# Fitting a minibinder to a methyltransferase surface

The site on demethyldecarbamoylnovobiocin O-methyltransferase from Bacillota posed a problem of mixed chemistry. Oily side chains lay among polar and charged ones, so a binder had to cover nonpolar surface without stranding groups that needed water or a hydrogen-bond partner.

The target sequence, possibly one domain of the enzyme: MKAAIFGAGQGGNALINLISSDYEIVACFDNNPDKWGSIVSGLSVKPPDKLLDDNPEIIWTGSLNADAAIDIENQIRGLGFGGIIKHASDFKTKYDLRLAELRLIGDEIKKRRVAGAIAELGVYQGKFARELNQNFPDRKLYLFDTFEGFKPEDIAGERGLSKAKVGDFSNTSAADIINQMPFPGQVVIIKGRFPETIPDQEIQYALVSMDADLYEPTRQGLSYFYPRLSSGGVMLIHDYNSMQFPGVKKAVDEYLNEQKLFLIPLCDFHGTAMLIKA

The starting 63-residue minibinder: MLTKEELEELGKKFAALAKIVQSKDDDSEDEFDEIEYNAVNVFRSLYGDEGAKIAKKHMERRR

Folding the sequences together gives this model.
Amino acid sequence: MKAAIFGAGQGGNALINLISSDYEIVACFDNNPDKWGSIVSGLSVKPPDKLLDDNPEIIWTGSLNADAAIDIENQIRGLGFGGIIKHASDFKTKYDLRLAELRLIGDEIKKRRVAGAIAELGVYQGKFARELNQNFPDRKLYLFDTFEGFKPEDIAGERGLSKAKVGDFSNTSAADIINQMPFPGQVVIIKGRFPETIPDQEIQYALVSMDADLYEPTRQGLSYFYPRLSSGGVMLIHDYNSMQFPGVKKAVDEYLNEQKLFLIPLCDFHGTAMLIKA
Amino acid sequence: MLTKEELEELGKKFAALAKIVQSKDDDSEDEFDEIEYNAVNVFRSLYGDEGAKIAKKHMERRR
């Protein structure tokens, strides 16, 4: 099957390596004139107005942004291409092992009727929080984040463990978080520096997503959330095996040793580990 | 048992899949370093240090 690639960036180059055994790649295109004439896998990058010259049966878009992929699809159709269009970005939702893990764990929590709310510590732009909300539409979801990026106290607690800087991950908004939630009436935003934001009310949790990145908020999150897990409740700890954020592993290992607990490492691309409350 | 050619092709596809699946919309350079680290560690778990070396070879860093 003759294929063309639309997008000569990182996504398009990776896509060629992924699909080249299944397709005869005959052309590569990009909207950026600065890329025209450059070589990608032996192909000269062409302007989009040449889209039909090689008579491709399928066009793969290389954008890793799903909204951009939709715009490029519309452009390709407008140029007169009537064949099959596929997107590199489609692999993200179909093969995201963190989402697969969440769905499988969520199924067990529902099947076993594990009591409690859902929480995430470290929300950022809310992409994983949206999946938490989607998977548990009838449960409260408590979202803990500064919404201002990393704080000086937490950076100080790193003591050089990571390259993290004050304000990293600050491009966030509580309003944007709520707007993307499929069941926003269940969502409770808790803005501020953890653990100062711990609610006065006692909350029991069925599932907690720990995505705090840094040593100190991970340590404090473990101390608060783990004792409040219901029996059969789960804590997902993102970045446990992380080069970027080694403070997570340090905090978790200390907690496991103190509490005589065991963790289950998950084989995904994010270094996730899991704790189950007995 | 995988031949050297089979391991090389598998490492190429694995690195490509990791980049596509785990990339974020903001294309952060630190994010690509993290994707490389985690993908190489998964591949090491499957195929040992030789496999990890092959996977790392096919990872490219964003500049």

All structures and binding changes here were computed from modelled interfaces rather than measured. Each variant was built on the incumbent, the best design so far, and its replacements were carried forward only if it displaced that design.

## Early helix 1 and the end of helix 3

K13N replaced binder Lys13, whose contacts were unknown because the starting design could not be placed reliably on the target. The variant's predicted affinity came out behind the incumbent's. Its placement was also uncertain, leaving no structural explanation.

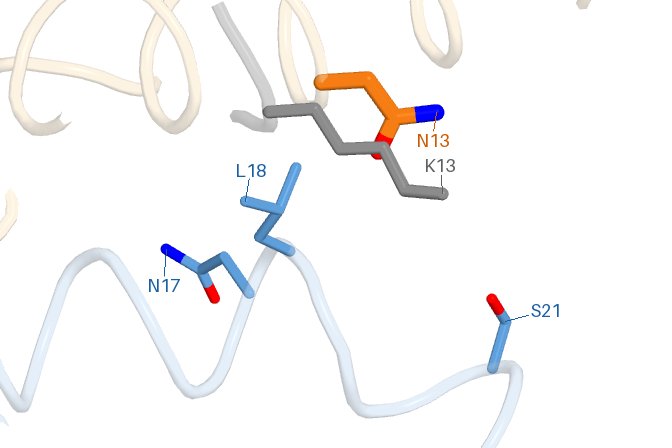
K13N is shown near target Asn17, Leu18 and Ser21, with the old side chain gray, the new one orange and target residues blue. Here and below, any dashes link polar atoms that lie close in one sampled model; the text goes by what most predictions agree on, which may be fewer bonds.

K12R changed the neighbouring lysine, likewise without known partners. When it was introduced, predicted binding held steady. The binder's position remained unresolved.

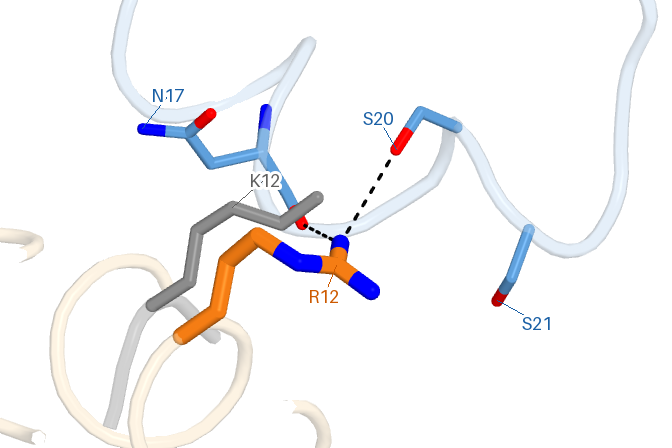
K12R is shown beside target Asn17, Ser20 and Ser21.

R62L replaced an arginine in binder helix 3, again with no assignable contacts. Once it was made, the binder was expected to grip far more tightly, and the variant became the incumbent. It now had a definite position, with Leu62 against target Ala14. Leucine probably suited that small nonpolar surface better than a charged group did.

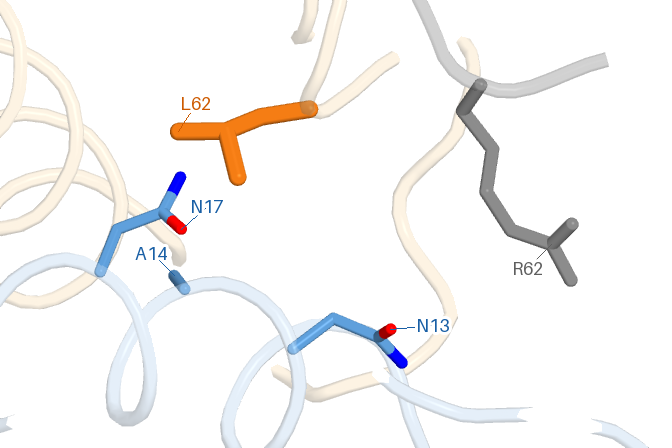
R62L is shown near target Asn13, Ala14 and Asn17, with the old binder overlaid on the new pose.

K12R was tried on this incumbent, where Lys12 rested against target Asn17. In the prediction, it left the binder holding about as tightly, so lysine stayed. Arg12 hydrogen-bonded to target Ser20 and the backbone of Asn17, but such bonds may only have repaid the cost of displacing water.

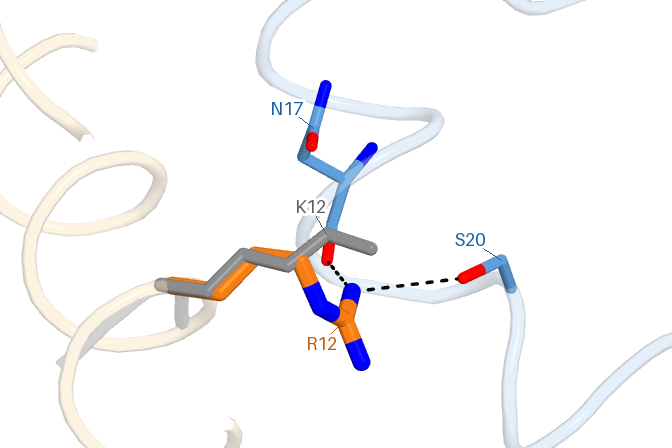
K12R is shown with target Asn17 and Ser20.

## The face of helix 1 and its neighbours

I20V/D26E changed binder Ile20, which touched target Ala14, Leu64 and Phe91, and loop residue Asp26, which hydrogen-bonded to target Ser63 and the Leu64 backbone. What the pair did to predicted binding was reduce it. Val20 met target Leu18, Leu64, Ala88 and Phe91, while Glu26 found no lasting partner. Either the smaller hydrophobic group or the lost hydrogen bonds could have been responsible.

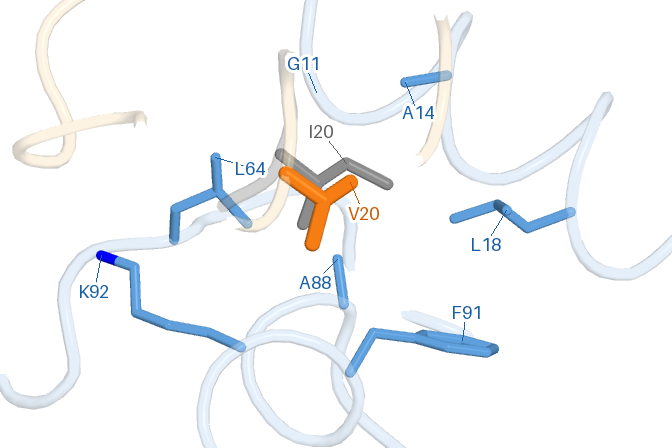
I20V is shown among target Ala14, Leu18, Leu64, Ala88 and Phe91.

I20W/V42K altered the same isoleucine and binder Val42, which lay against target Cys267. Modelled together, they appeared to impair binding severely. No reliable placement remained. Tryptophan may have been too bulky, or lysine may have brought charge into a nonpolar contact, but the effects were not separated.

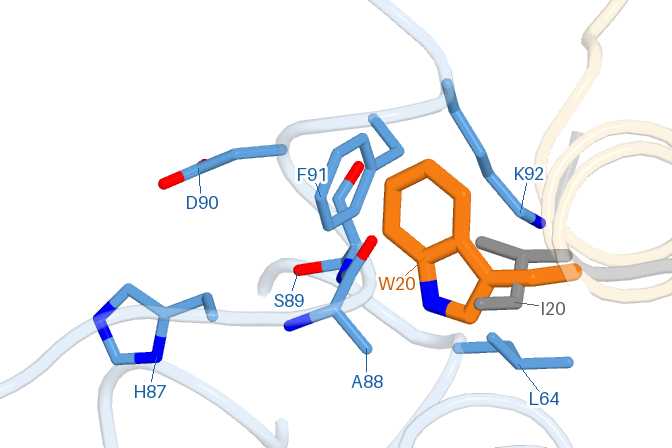
I20W is overlaid on the earlier design's pose, near target Leu64, Ala88, Phe91 and Lys92.

K13M replaced the binder lysine that now hydrogen-bonded to target Ser21. The variant's computed affinity came out far behind the incumbent's, and its position became uncertain. Methionine has similar length without the amine, while the earlier asparagine was polar but short, suggesting that this position needed both reach and a polar or charged tip.

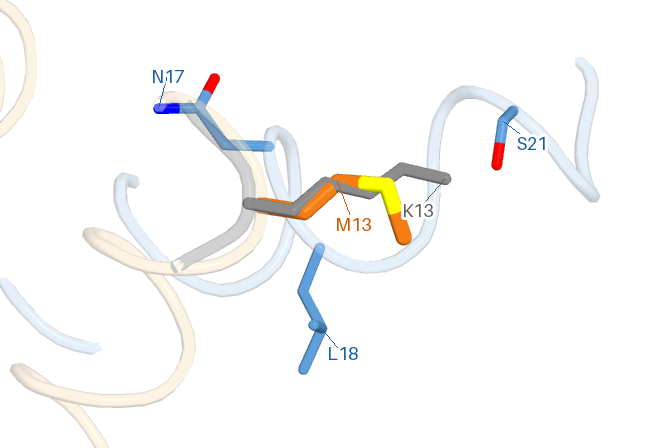
K13M is shown beside target Asn17, Leu18 and Ser21.

V21T changed a binder valine in contact with target Phe269. When it was introduced, predicted binding declined. Thr21 lay against target Phe91 instead, and binder Asp26 lost its bond to target Ser63. Threonine nearly matches valine in shape, so the likely cost was a hydroxyl among aromatic rings.

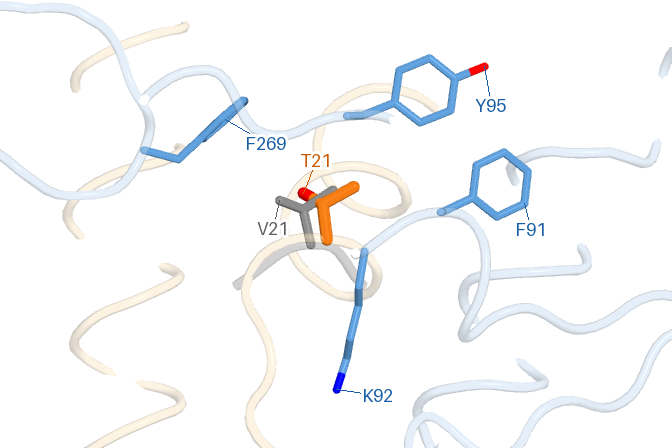
V21T is shown with target Phe91, Lys92, Tyr95 and Phe269.

## Where helix 1 meets the loop

S23E replaced binder Ser23, whose backbone hydrogen-bonded to target Lys92. Once it was made, the binder was predicted to grip far more loosely. The complex had no dependable arrangement, so contacts offered no explanation, although a long acidic side chain may have fitted this turn poorly.

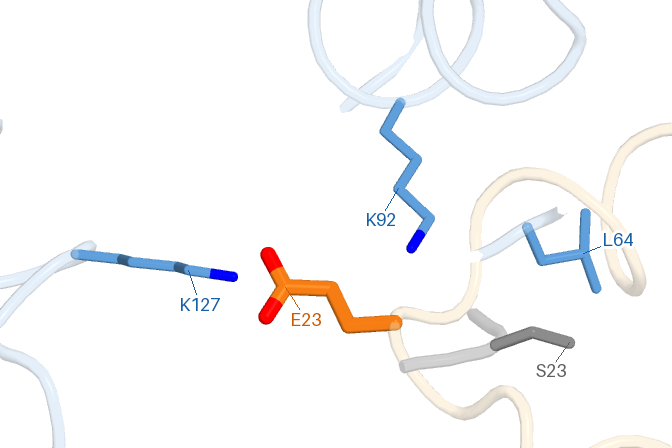
S23E is shown near target Leu64, Lys92 and Lys127.

K19F replaced a binder lysine lying along target Gln10 and Ala14. In the prediction, it left the binder holding more tightly, and it was carried forward. Phe19 touched target Gln10 and reached Leu64, where a ring probably covered nonpolar surface better than flexible, charged lysine could.

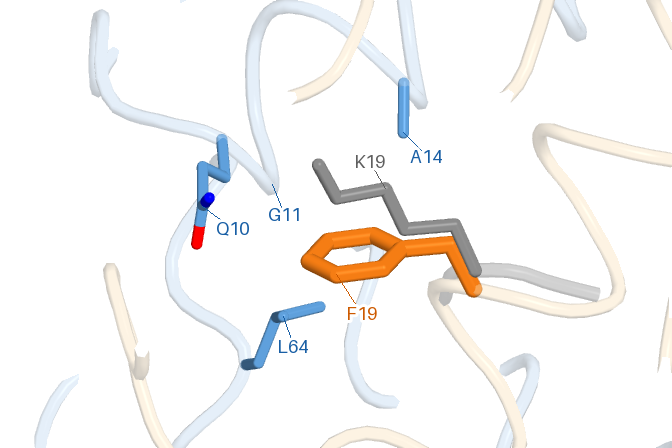
K19F is shown with target Gln10, Gly11, Ala14 and Leu64.

D27T changed a binder aspartate linked to target Gln10 by hydrogen bonds involving both backbones. Its effect on computed binding was to improve it, giving a new incumbent. Thr27 only grazed that glutamine, and binder Asp26 lost its hydrogen bonds. However, the backbones of binder Ile20 and Val21 now bonded to target Lys92, and Ile20 reached target Leu15. The benefit plausibly came from reseating the end of helix 1.

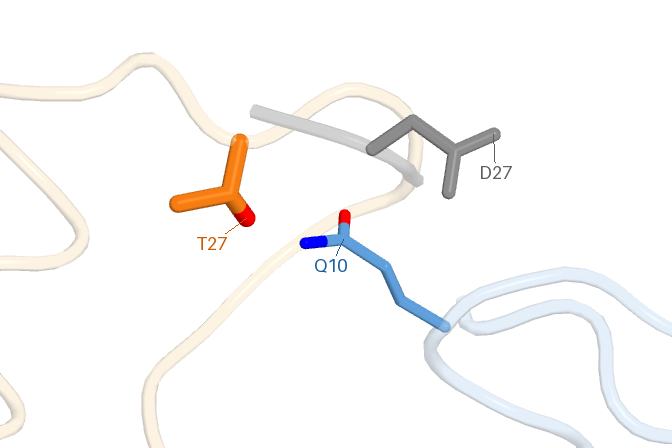
D27T is shown beside target Gln10, with the old binder overlaid on the new pose.

## Across helix 1, the loop and helix 2

L17V shortened a binder leucine that touched target Leu18 and Tyr95. As modelled, it appeared to impair binding. Val17 retained only the Leu18 contact, and binder Ile20 lost target Leu15 and Lys92. Valine was probably too short to span this patch.

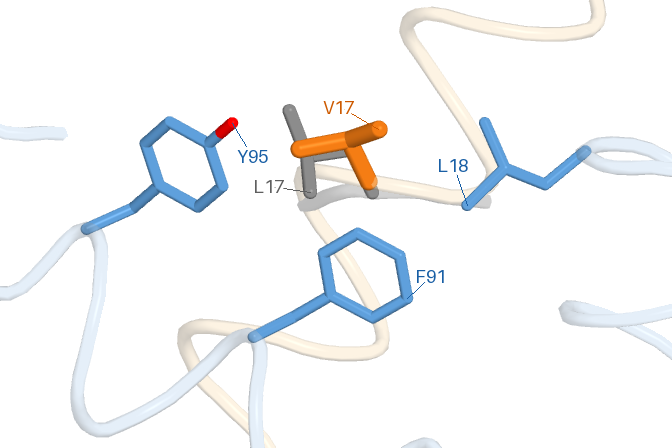
L17V is shown among target Leu18, Phe91 and Tyr95.

S23D/T27Q changed binder Ser23, bonded through its backbone to target Lys92, and binder Thr27, which brushed target Gln10. Predicted affinity came out behind the incumbent's. Asp23 touched target Leu64 and formed a salt bridge with Lys92, while Gln27 remained peripheral. Binder Ile20 and Val21 lost their backbone bonds to that lysine, so the bridge may have competed with them, although neither replacement was isolated.

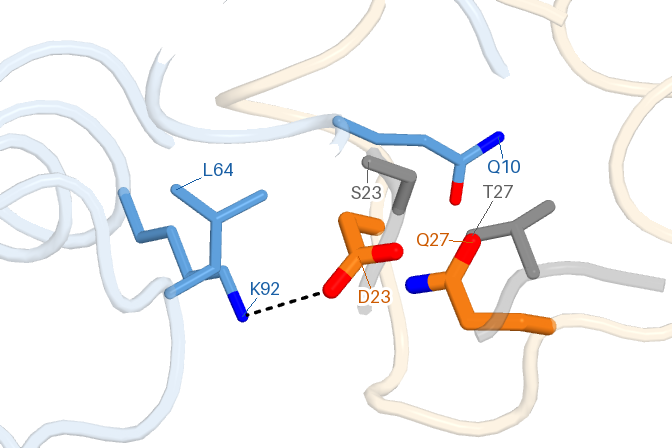
S23D/T27Q is shown with target Gln10, Leu64 and Lys92.

E9K/A18L altered binder Glu9, in faint contact with target Ser21, and binder Ala18, which sat against target Phe269. When both were introduced, modelled binding declined. Lys9 had no persistent partner, Leu18 still met the ring, and binder Tyr37 lost target Asn241. Either added bulk or reversed charge could have been the cause.

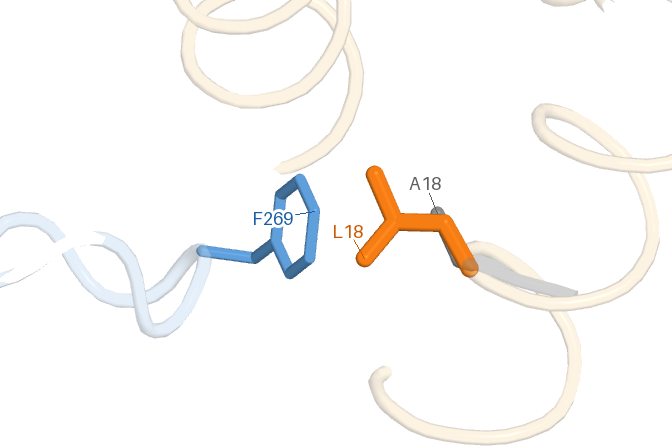
A18L is shown beside target Phe269.

V42I enlarged a valine in binder helix 2 that by now scarcely reached target Phe269. Once it was made, the binder was expected to grip about as tightly, and the incumbent stayed. Ile42 rested against target Cys267 and Phe269, but the extra contact apparently added little.

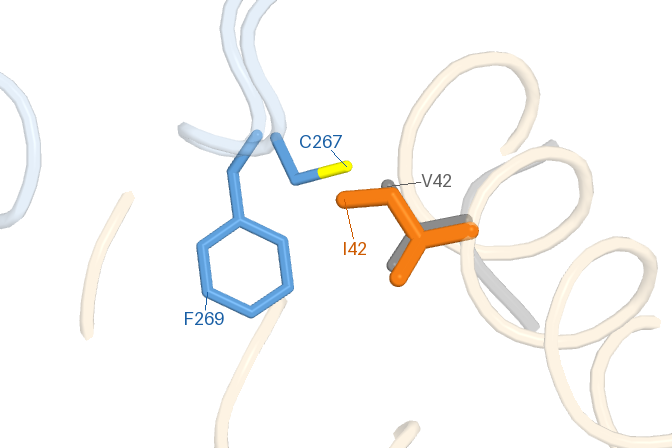
V42I is shown with target Cys267 and Phe269.

F19D replaced the binder ring then covering target Gln10, Ala14 and Leu64. In the prediction, it left the binder holding far less tightly. Asp19 hydrogen-bonded to the glutamine but gave up both nonpolar partners. Together with the comparison against lysine, this suggested that hydrophobic coverage served better here than either charge.

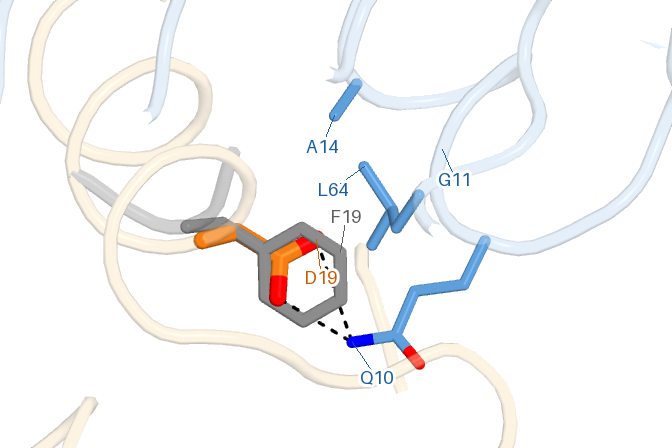
F19D is shown among target Gln10, Gly11, Ala14 and Leu64.

S23G/V42I changed binder Ser23, with its backbone bond to target Lys92, and binder Val42, at the edge of target Phe269. What the pair did to predicted binding was improve it, and both were kept. Gly23 preserved the backbone bond, and Ile42 leaned on the ring. Because V42I alone had been neutral on the same incumbent, glycine probably supplied the gain, alone or in concert with isoleucine. Its backbone freedom may have eased a turn that accommodated acidic side chains poorly.

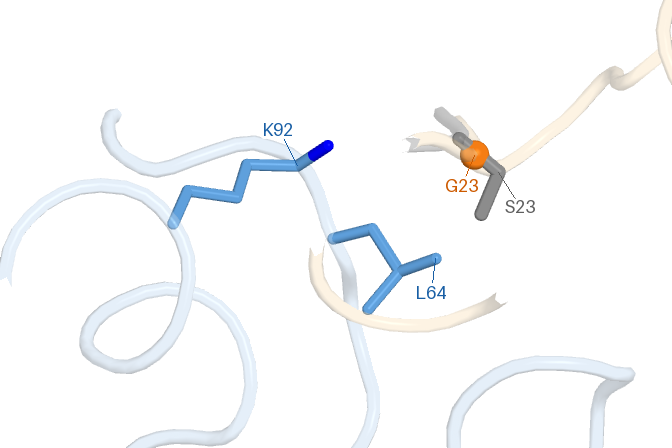
S23G is shown near target Leu64 and Lys92.

## The whole interface

The best design overall carried K19F/S23G/D27T/V42I/R62L and was predicted to bind far better than the start, through a confidently modelled interface.

Its sequence: MLTKEELEELGKKFAALAFIVQGKDDTSEDEFDEIEYNAVNIFRSLYGDEGAKIAKKHMERLR

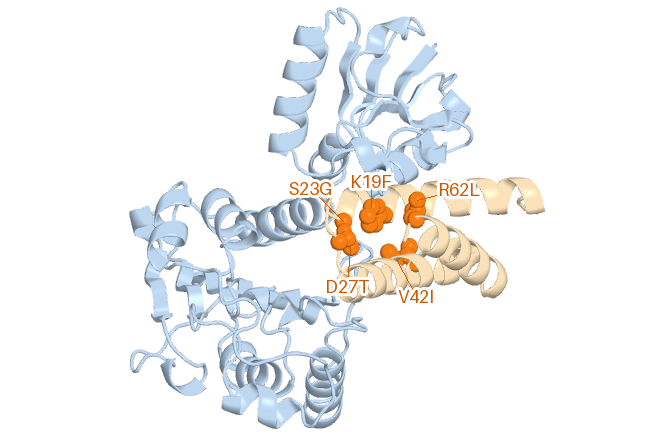
The final complex is shown with the target pale blue, the binder pale orange and side chains differing from the start as orange spheres.

The predictions favored a nonpolar face on binder helix 1. It needed an aromatic ring at 19 against target Gln10 and Leu64, leucine's reach at 17 toward target Leu18 and Tyr95, and valine rather than threonine at 21. Binder Ile20 sat among target Ala14, Leu15, Leu64, Ala88 and Phe91, although its alternatives were tested only in pairs. Beside this face, the predictions favored leucine at 62 over target Ala14 and lysine at 13 reaching target Ser21.

In the loop, they favored glycine at 23 and threonine at 27, with the binder's backbone engaging target Lys92. Helix 2 added contacts from Glu34, Tyr37 and Asn38, whose importance went untested, and accepted valine or isoleucine at 42.

The predictions argued against charge at 19, acidic residues at 23, shortening the side chain at 17 and removing the amine at 13. An added hydrogen bond or salt bridge was not enough to recommend a replacement, particularly when existing contacts were lost with it.